Student: The target is competence protein ComFB from Bacilli.

Target sequence: MAKPILKNVTEEIVLGLVRFLLQSPDYQTFCDCDDCQMTIASEALNNLPTYYVSSNDAREEAFIALKAPEQLEKINKRIITAIHTAGKKTNHKN

Starting nanobody, numbered sequentially: EVQLLESGGGEVQPGGSLRLSCAASGFTFSNYPMSWYRQAPGKQREWVSTIKVLGFTFYAESVKGRFTISRDNAKNTLYLQMSSLRAEDTAVYYCAKKEYLFGSELFPEKVYWGQGTLVTVKP

Here is the predicted structure of the unmutated complex.
């Protein structure tokens, strides 16, 4: 019997989007090491609503809901803000 | 198949210098950021430095000012010039290529590692 799950789907999406954005041409001047990713993600997540689910079916439904254009726009804006605030403060540049 | 082969490790006195190389094949080298990581005995692998596609470089605080990452896209080679070496720099050094997979699964990260090259800074 599979163990019950508890997942915050917003966290999963934010971590993936942080990695994707930091690799894009627009964010080449920002560090993308694991610590910088977590710093940016934590700042973004502290300003986003959670989306907890307790089953794999519910997780898939949450991904669909959060991938809607309006929801992704809100998430993207928070991540971009976090890159420019928290990501700028690292000492890793140069 | 992605292949990464590190070389240039060895023994060195404190304050000395070494240059590490990583020969890359199996992918379009110039299209990917490349990184160095290191792992000291009994410790977790830690990030050292990254060079991004447009040439911007980033360093862990512990190596900033002493290490220089560079790449030669014509030779498919990543470099790490190490100077002012300390005993704390003793580790196996790994070349790394990261890629992000898009699809129905959201943003999985995959990391390709070389086999590593040992750097020993004598006490």
């Amino acid at each position: 019997m599979a163990k019950p799950i508890l997942k915050n789907v917003t966290e999963e999406i934010v971590l993936g989007l942080v990695r994707f954005l930091l690799q894009s041409p627009d964010y080449q001047t920002f560090c993308d090491c694991d610590d910088c990713q977590m710093t940016i993600a934590s700042e973004a997540l502290n300003n986003l609503p959670t989306y907890y689910v307790s089953s794999n079916d519910a997780r898939e439904e949450a991904f669909i809901a959060l991938k809607a254009p309006e929801q992704l726009e809100k998430i993207n804006k928070r991540i971009i803000t976090a890159i420019h605030t928290a990501g700028k403060k690292t000492n890793h540049k140069n | 198949e992605v292949q990464l082969l590190e070389s240039g490790g060895g023994e060195v006195q404190p304050g000395g210098s070494l240059r590490l190389s990583c020969a890359a094949s199996g992918f379009t080298f110039s299209n990917y950021p490349m990184s160095w990581y290191r792992q000291a005995p009994g410790k977790q692998r830690e990030w050292v430095s990254t060079i991004k596609v447009l040439g911007f470089t980033f360093y862990a605080e512990s190596v900033k000012g002493r290490f220089t990452i560079s790449r030669d896209n014509a030779k498919n080679t990543l470099y790490l010039q190490m100077s002012s070496l300390r005993a704390e720099d003793t580790a196996v050094y790994y070349c790394a290529k990261k890629e992000y997979l898009f699809g129905s699964e959201l943003f999985p990260e995959k990391v390709y590692w070389g086999q590593g090259t040992l750097v020993t800074v004598k006490p």

Tutor: The structures and binding changes here are all predictions, not measurements.

Student: The first trial makes V53Y and F107M. The binder's Val53, in CDR2, hydrogen-bonds through its backbone to target Gln28, and its Phe107, in CDR3, rests on target Gly16. Do these replacements compromise recognition?

Tutor: No, predicted recognition improves, and both are kept. Tyr53 retains the backbone bond and also lies against target Gln28, while Met107 only grazes target Arg19. The ring's added packing may help, though neither replacement is tested alone.

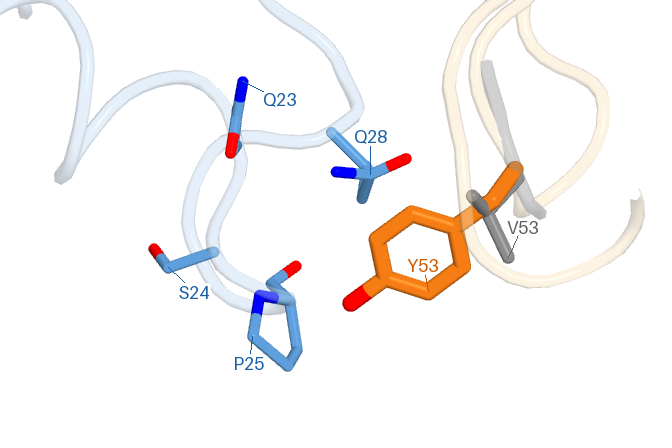
V53Y near target Gln23, Pro25 and Gln28, with the old side chain gray, the new one orange and target residues blue. Here and below, any dashes link polar atoms that lie close in one sampled model; the discussion ignores those that don't recur across predictions.

Student: Next come T50S and K52Q in CDR2. Thr50 brushes target Asp32, while Lys52 contacts target Gln28 and hydrogen-bonds to the target backbone at Leu22, Tyr27 and Phe30. Which way does affinity shift?

Tutor: Downward; predicted affinity drops sharply, with no reliable placement on the target. Lysine's ammonium group can serve several backbone carbonyls at once, which a neutral amide probably cannot match.

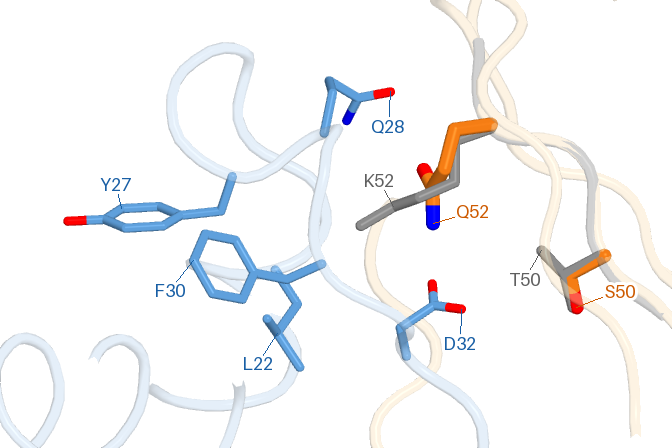
K52Q and T50S, overlaid on the earlier pose, near target Leu22, Tyr27, Phe30 and Asp32.

Student: The binder's Phe56, in CDR2, lies against target Gln28 and Thr29, and its Leu106, in CDR3, against target Glu12. Does F56N with L106F improve on the best design so far?

Tutor: No, it is predicted to be a large step backward, and its binding position is uncertain. Asparagine may lose the ring's packing, or phenylalanine may crowd position 106.

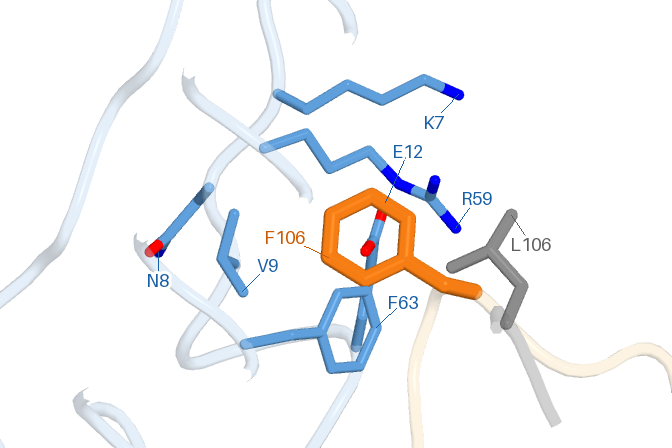
L106F, overlaid on the earlier pose, near target Glu12, Arg59 and Phe63.

Student: In CDR3, Tyr100 rests on target Arg19 and Gln23, and the Gly103 backbone hydrogen-bonds to target Lys67. Do Y100K and G103A compromise recognition?

Tutor: Yes, predicted recognition is compromised, and no dependable complex emerges. Lysine might be repelled by target Arg19, and alanine might restrict a loop shape that glycine allows.

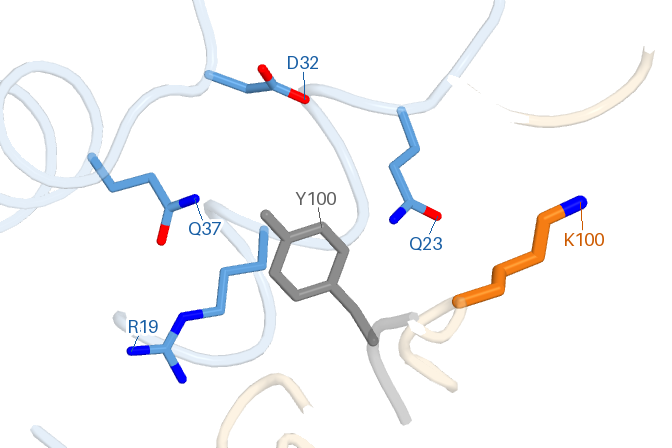
Y100K, overlaid on the earlier pose, near target Arg19 and Gln23.

Student: S104W and L106N also alter CDR3, where Ser104 skims target Phe63 and Lys67, and Leu106 meets target Glu12. Predict the direction of the affinity shift.

Tutor: Downward; affinity is expected to fall steeply. Without a trustworthy structure, I can only suggest that tryptophan is too bulky or asparagine too polar.

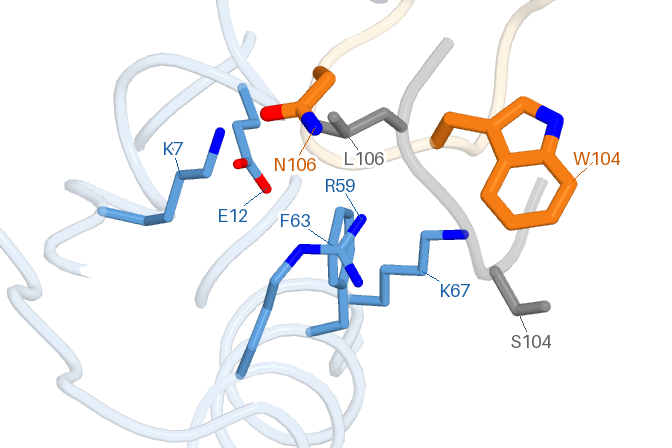
S104W and L106N, overlaid on the earlier pose, near target Glu12, Phe63 and Lys67.

Student: Y100L replaces the tyrosine against target Arg19 and Gln23, and M107H the methionine just reaching that arginine. Is this variant an improvement?

Tutor: No, the prediction is far worse, with the contacts unresolved. Either leucine's shape or histidine's polarity could suit this target helix poorly.

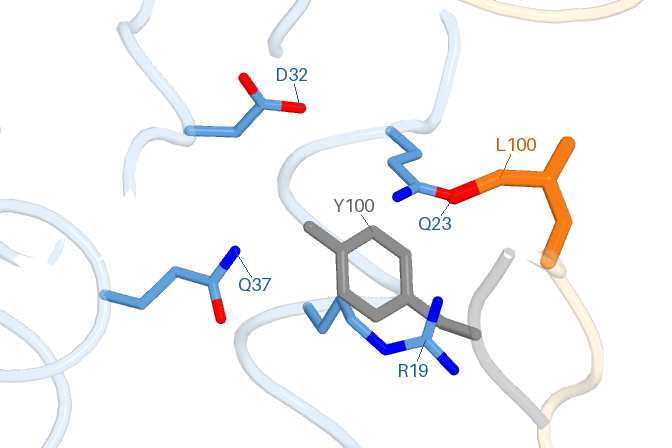
Y100L near target Arg19, Gln23, Asp32 and Gln37.

Student: In CDR2, Tyr53 contacts target Gln28, and Phe58 nestles among target Thr29, Phe30, Cys31, His92 and Lys93. Do Y53Q and F58T compromise recognition?

Tutor: Yes, severely in the prediction, which settles on no clear arrangement. Phe58 bridges two target loops, and threonine is probably too small for that, although losing the Tyr53 ring may also matter.

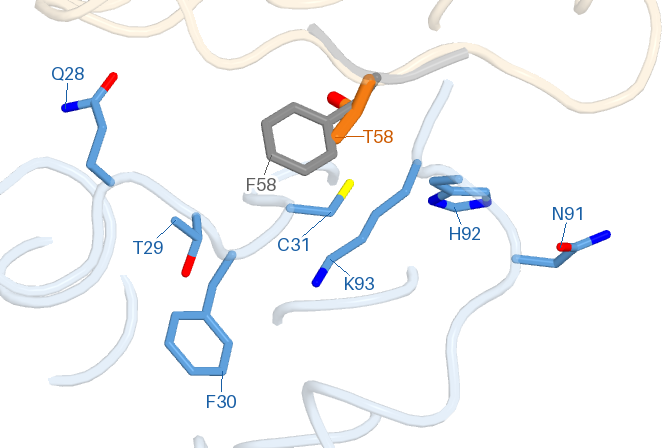
F58T near target Thr29, Phe30, Cys31 and His92.

Student: Y53L and Y100L put leucine in place of the tyrosine on target Gln28 and the one on target Arg19 and Gln23. Where does affinity go?

Tutor: Downward; computed affinity drops greatly, and the new contacts cannot be read. Leucine may pack less well than tyrosine at either site.

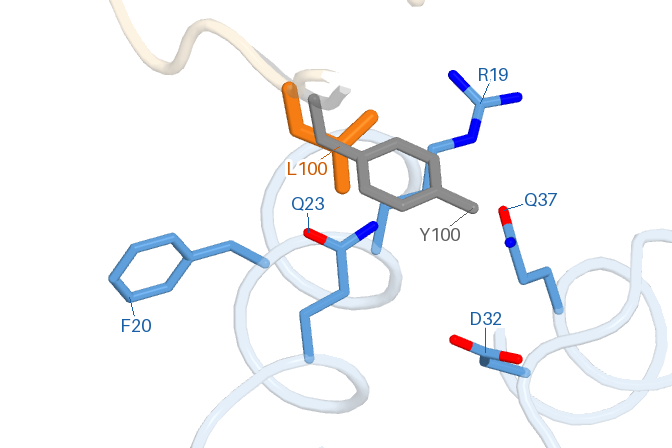
Y100L near target Arg19, Phe20 and Gln23.

Student: F58H changes the ring between the target's Phe30 and His92 loops, and M107F the methionine grazing target Arg19. Does this beat the best design so far?

Tutor: No, it is predicted to fall far behind, without a credible bound position. The starting design accommodates Phe107, so suspicion falls on the smaller, more polar ring of His58.

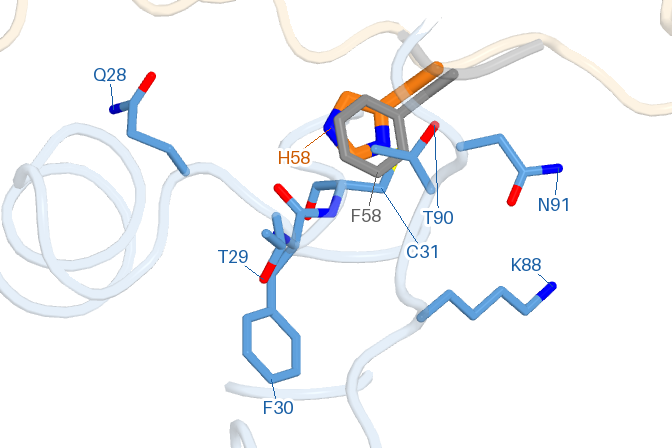
F58H near target Thr29, Phe30, Cys31 and Asn91.

Student: The binder's Tyr59, in CDR2, pairs backbone to backbone with target His92 and leans on target Asn94. Its Leu106 touches target Glu12. Do Y59K and L106I compromise recognition?

Tutor: No, predicted recognition is essentially unaffected, and neither is kept. Lys59 preserves both contacts, while Ile106 sits against target Phe63. Position 59 may tolerate this exchange because its hydrogen bond uses the backbone.

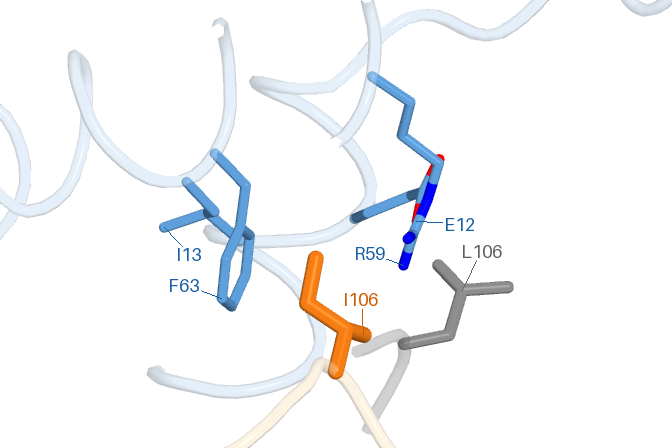
L106I near target Glu12, Ile13 and Phe63.

Student: Y59R replaces that same tyrosine beside target His92 and Asn94, and Y100V the one on target Arg19 and Gln23. Which way does affinity move?

Tutor: Upward; predicted affinity rises, and both are carried forward. The binder's Arg59 keeps the old contacts and adds a hydrogen bond to the target's His92 backbone, a plausible source of the gain. Val100 still meets target Arg19 and Gln23, so a ring seems unnecessary there. Elsewhere, binder Lys98 trades its salt bridge with target Asp34 for a bond to the target's Asp32 backbone, so the credit cannot be assigned.

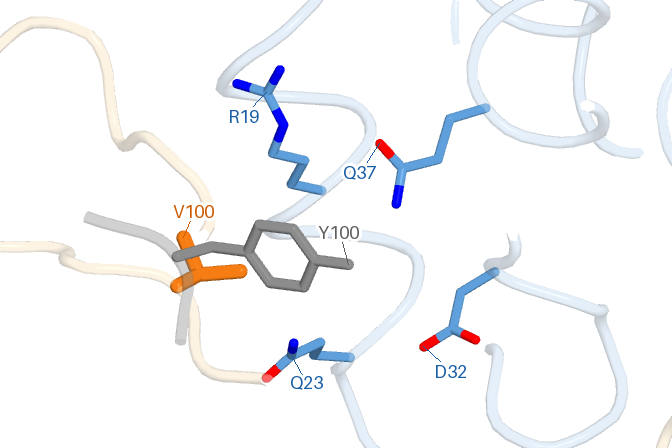
Y100V near target Arg19 and Gln23.

Student: Now Val100 sits on target Arg19 and Gln23, and Leu106 on target Glu12 and Phe63. Is V100W with L106Q an improvement?

Tutor: No, it is a large predicted step backward. Trp100 keeps both partners, but Gln106 only brushes the target's Arg59, and binder Glu105 loses contact with target Phe63. Lost nonpolar packing may be responsible, or tryptophan's bulk may displace the loop.

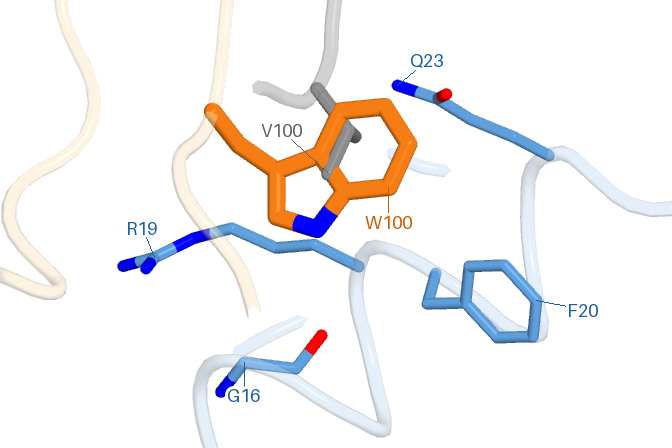
V100W near target Gly16, Arg19, Phe20 and Gln23.

Student: The binder's Lys52 bonds to the target backbone at Leu22, Tyr27 and Phe30, and its Arg59 does so at His92. Do K52N and R59G compromise recognition?

Tutor: Yes, modelled recognition suffers badly, leaving no convincing complex. Asparagine is probably too short to reach lysine's partners, while glycine removes arginine's side-chain bond and may loosen the backbone.

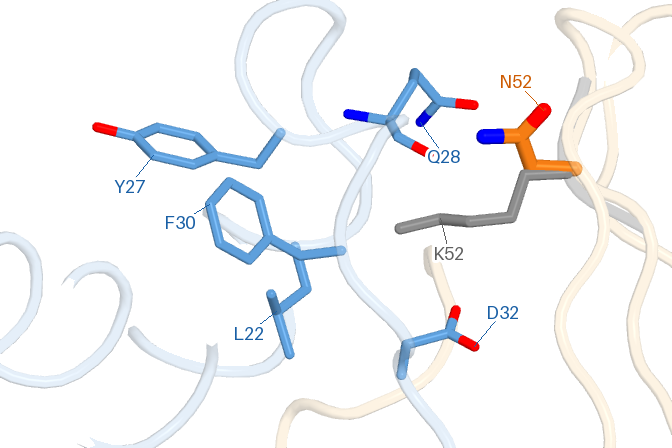
K52N, overlaid on the earlier pose, near target Leu22, Tyr27 and Phe30.

Student: Leu54, in CDR2, touches target Gln28 and bonds to it through the backbone. Glu105, in CDR3, sits near target Glu60, rests on target Phe63 and makes a backbone bond to target Lys67. Predict how L54K with E105R shifts affinity.

Tutor: Upward; affinity is expected to rise, and both join the best design so far. Lys54 keeps the old contacts and also reaches target Pro25. Arg105 stays on target Phe63 and forms a salt bridge with target Glu60, and the binder's Leu106 backbone gains a bond to target Arg19. Turning repulsion into attraction is a likely reason, though Lys54 may contribute.

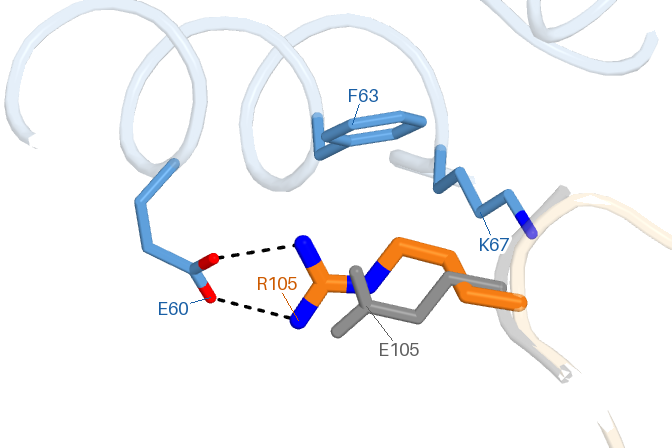
E105R near target Glu60, Phe63 and Lys67.

Student: F58L changes the ring spanning the target's Phe30 and His92 loops, and R105K the arginine on target Glu60 and Phe63. Does this improve on the best design so far?

Tutor: No, predicted binding is much poorer, and the geometry is uncertain. Leucine stays nonpolar and lysine stays positive, so shape or reach probably matters at one or both sites.

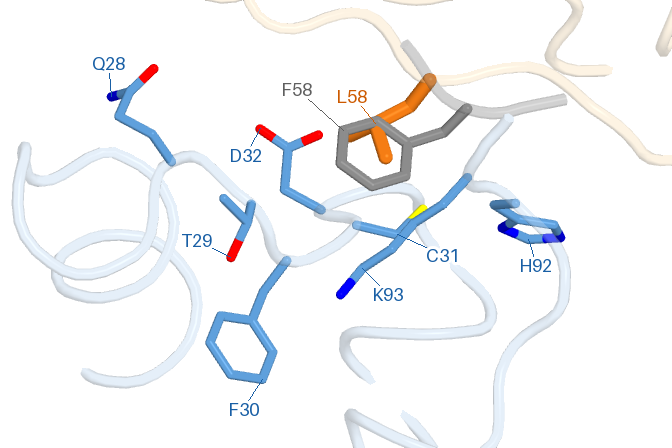
F58L near target Phe30, Cys31, His92 and Lys93.

Student: In CDR3, Met107 now covers target Gly16, Leu17 and Phe20, with a backbone bond to target Arg19. Glu109 lies against that arginine, near target Asp34, and hydrogen-bonds to target Gln37. Do M107H and E109H compromise recognition?

Tutor: Yes, predicted recognition is heavily compromised, with no reliable fit. Any relief of repulsion from target Asp34 seems outweighed, perhaps by losing methionine's flexible packing or glutamate's hydrogen bond.

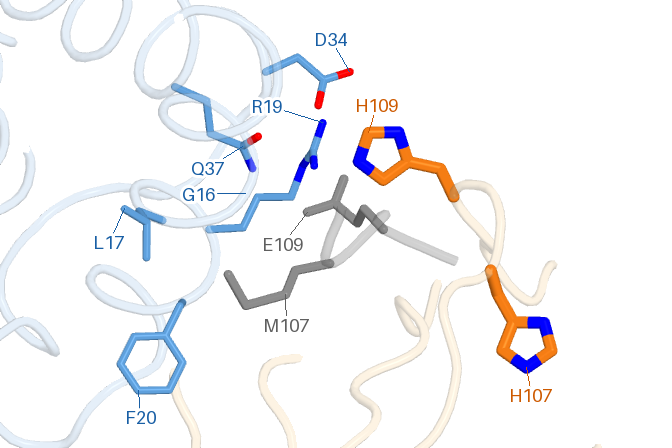
E109H and M107H, overlaid on the earlier pose, near target Arg19, Phe20, Asp34 and Gln37.

Student: F58Y adds a hydroxyl to the ring between the two target loops. R59Y replaces the arginine bonded to the target backbone at His92 and Lys93. In which direction does affinity shift?

Tutor: Downward; predicted affinity falls a long way, and the placement is unclear. Earlier designs accommodate Tyr59, so the likelier problem is a hydroxyl at position 58 lacking room or a partner.

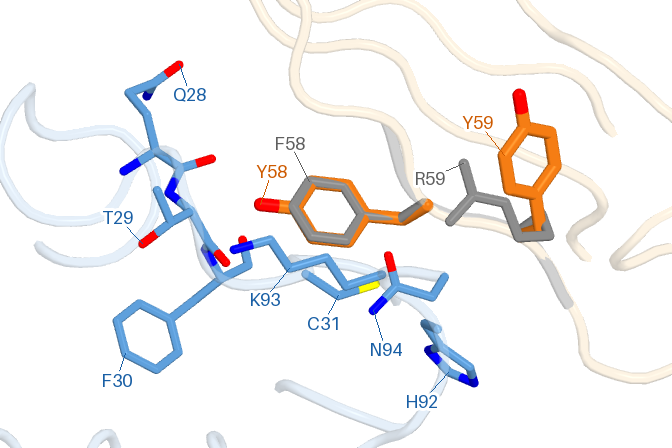
F58Y and R59Y, overlaid on the earlier pose, near target Phe30, Cys31, His92 and Asn94.

Student: The binder's Tyr53 rests on target Gln28, while its Lys98, in CDR3, now only skirts target Gln23, Asp32, Cys33, Asp34 and Gln37. Is Y53L with K98Y an improvement?

Tutor: No, it is a major predicted setback, without a dependable structure. Lysine's light contacts do not explain so large a drop. Its charge may matter near the aspartates, or the loss of the Tyr53 ring may be responsible.

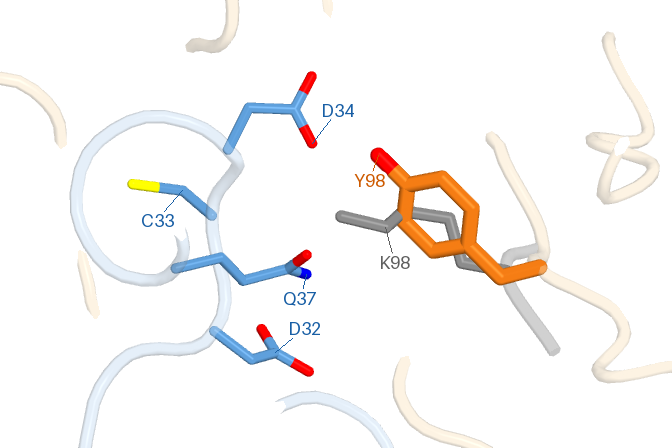
K98Y, overlaid on the earlier pose, near target Asp32, Cys33, Asp34 and Gln37.

Student: Which design is best overall?

Tutor: The one carrying V53Y, L54K, Y59R, Y100V, E105R and F107M. It is predicted to bind far better than the start, with moderate confidence in its modelled interface.

Its sequence is: EVQLLESGGGEVQPGGSLRLSCAASGFTFSNYPMSWYRQAPGKQREWVSTIKYKGFTFRAESVKGRFTISRDNAKNTLYLQMSSLRAEDTAVYYCAKKEVLFGSRLMPEKVYWGQGTLVTVKP

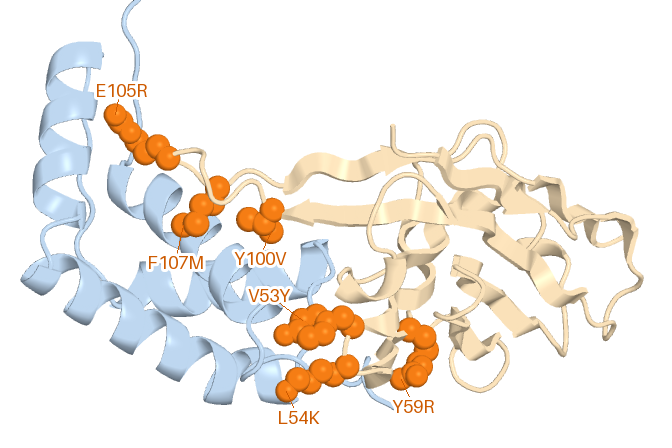
The final complex, with the target pale blue, the binder pale orange and side chains that differ from the start as orange spheres.

Student: What does this target want from a binder?

Tutor: The replacements come in pairs, so individual preferences are inferences. Against the target's loops, the predictions favor long, positive hydrogen-bond donors at binder positions 52 and 59, reaching exposed backbone. They favor phenylalanine at 58 between the loops, with framework Trp47 alongside, and rings at 53 and 56 plus lysine at 54 around target Gln28.

Against the helices, they favor compact valine at binder position 100, nonpolar Phe102 and Met107 around target Phe20, leucine or isoleucine at 106, and arginine at 105 facing target Glu60.

They disfavor variants that exchange binder Lys52 for an amide, make Phe58 smaller or more polar, or put polar side chains at 106 or 107. They also suggest keeping the binder's Lys98 and Glu109, and avoiding negative charge opposite target Glu60.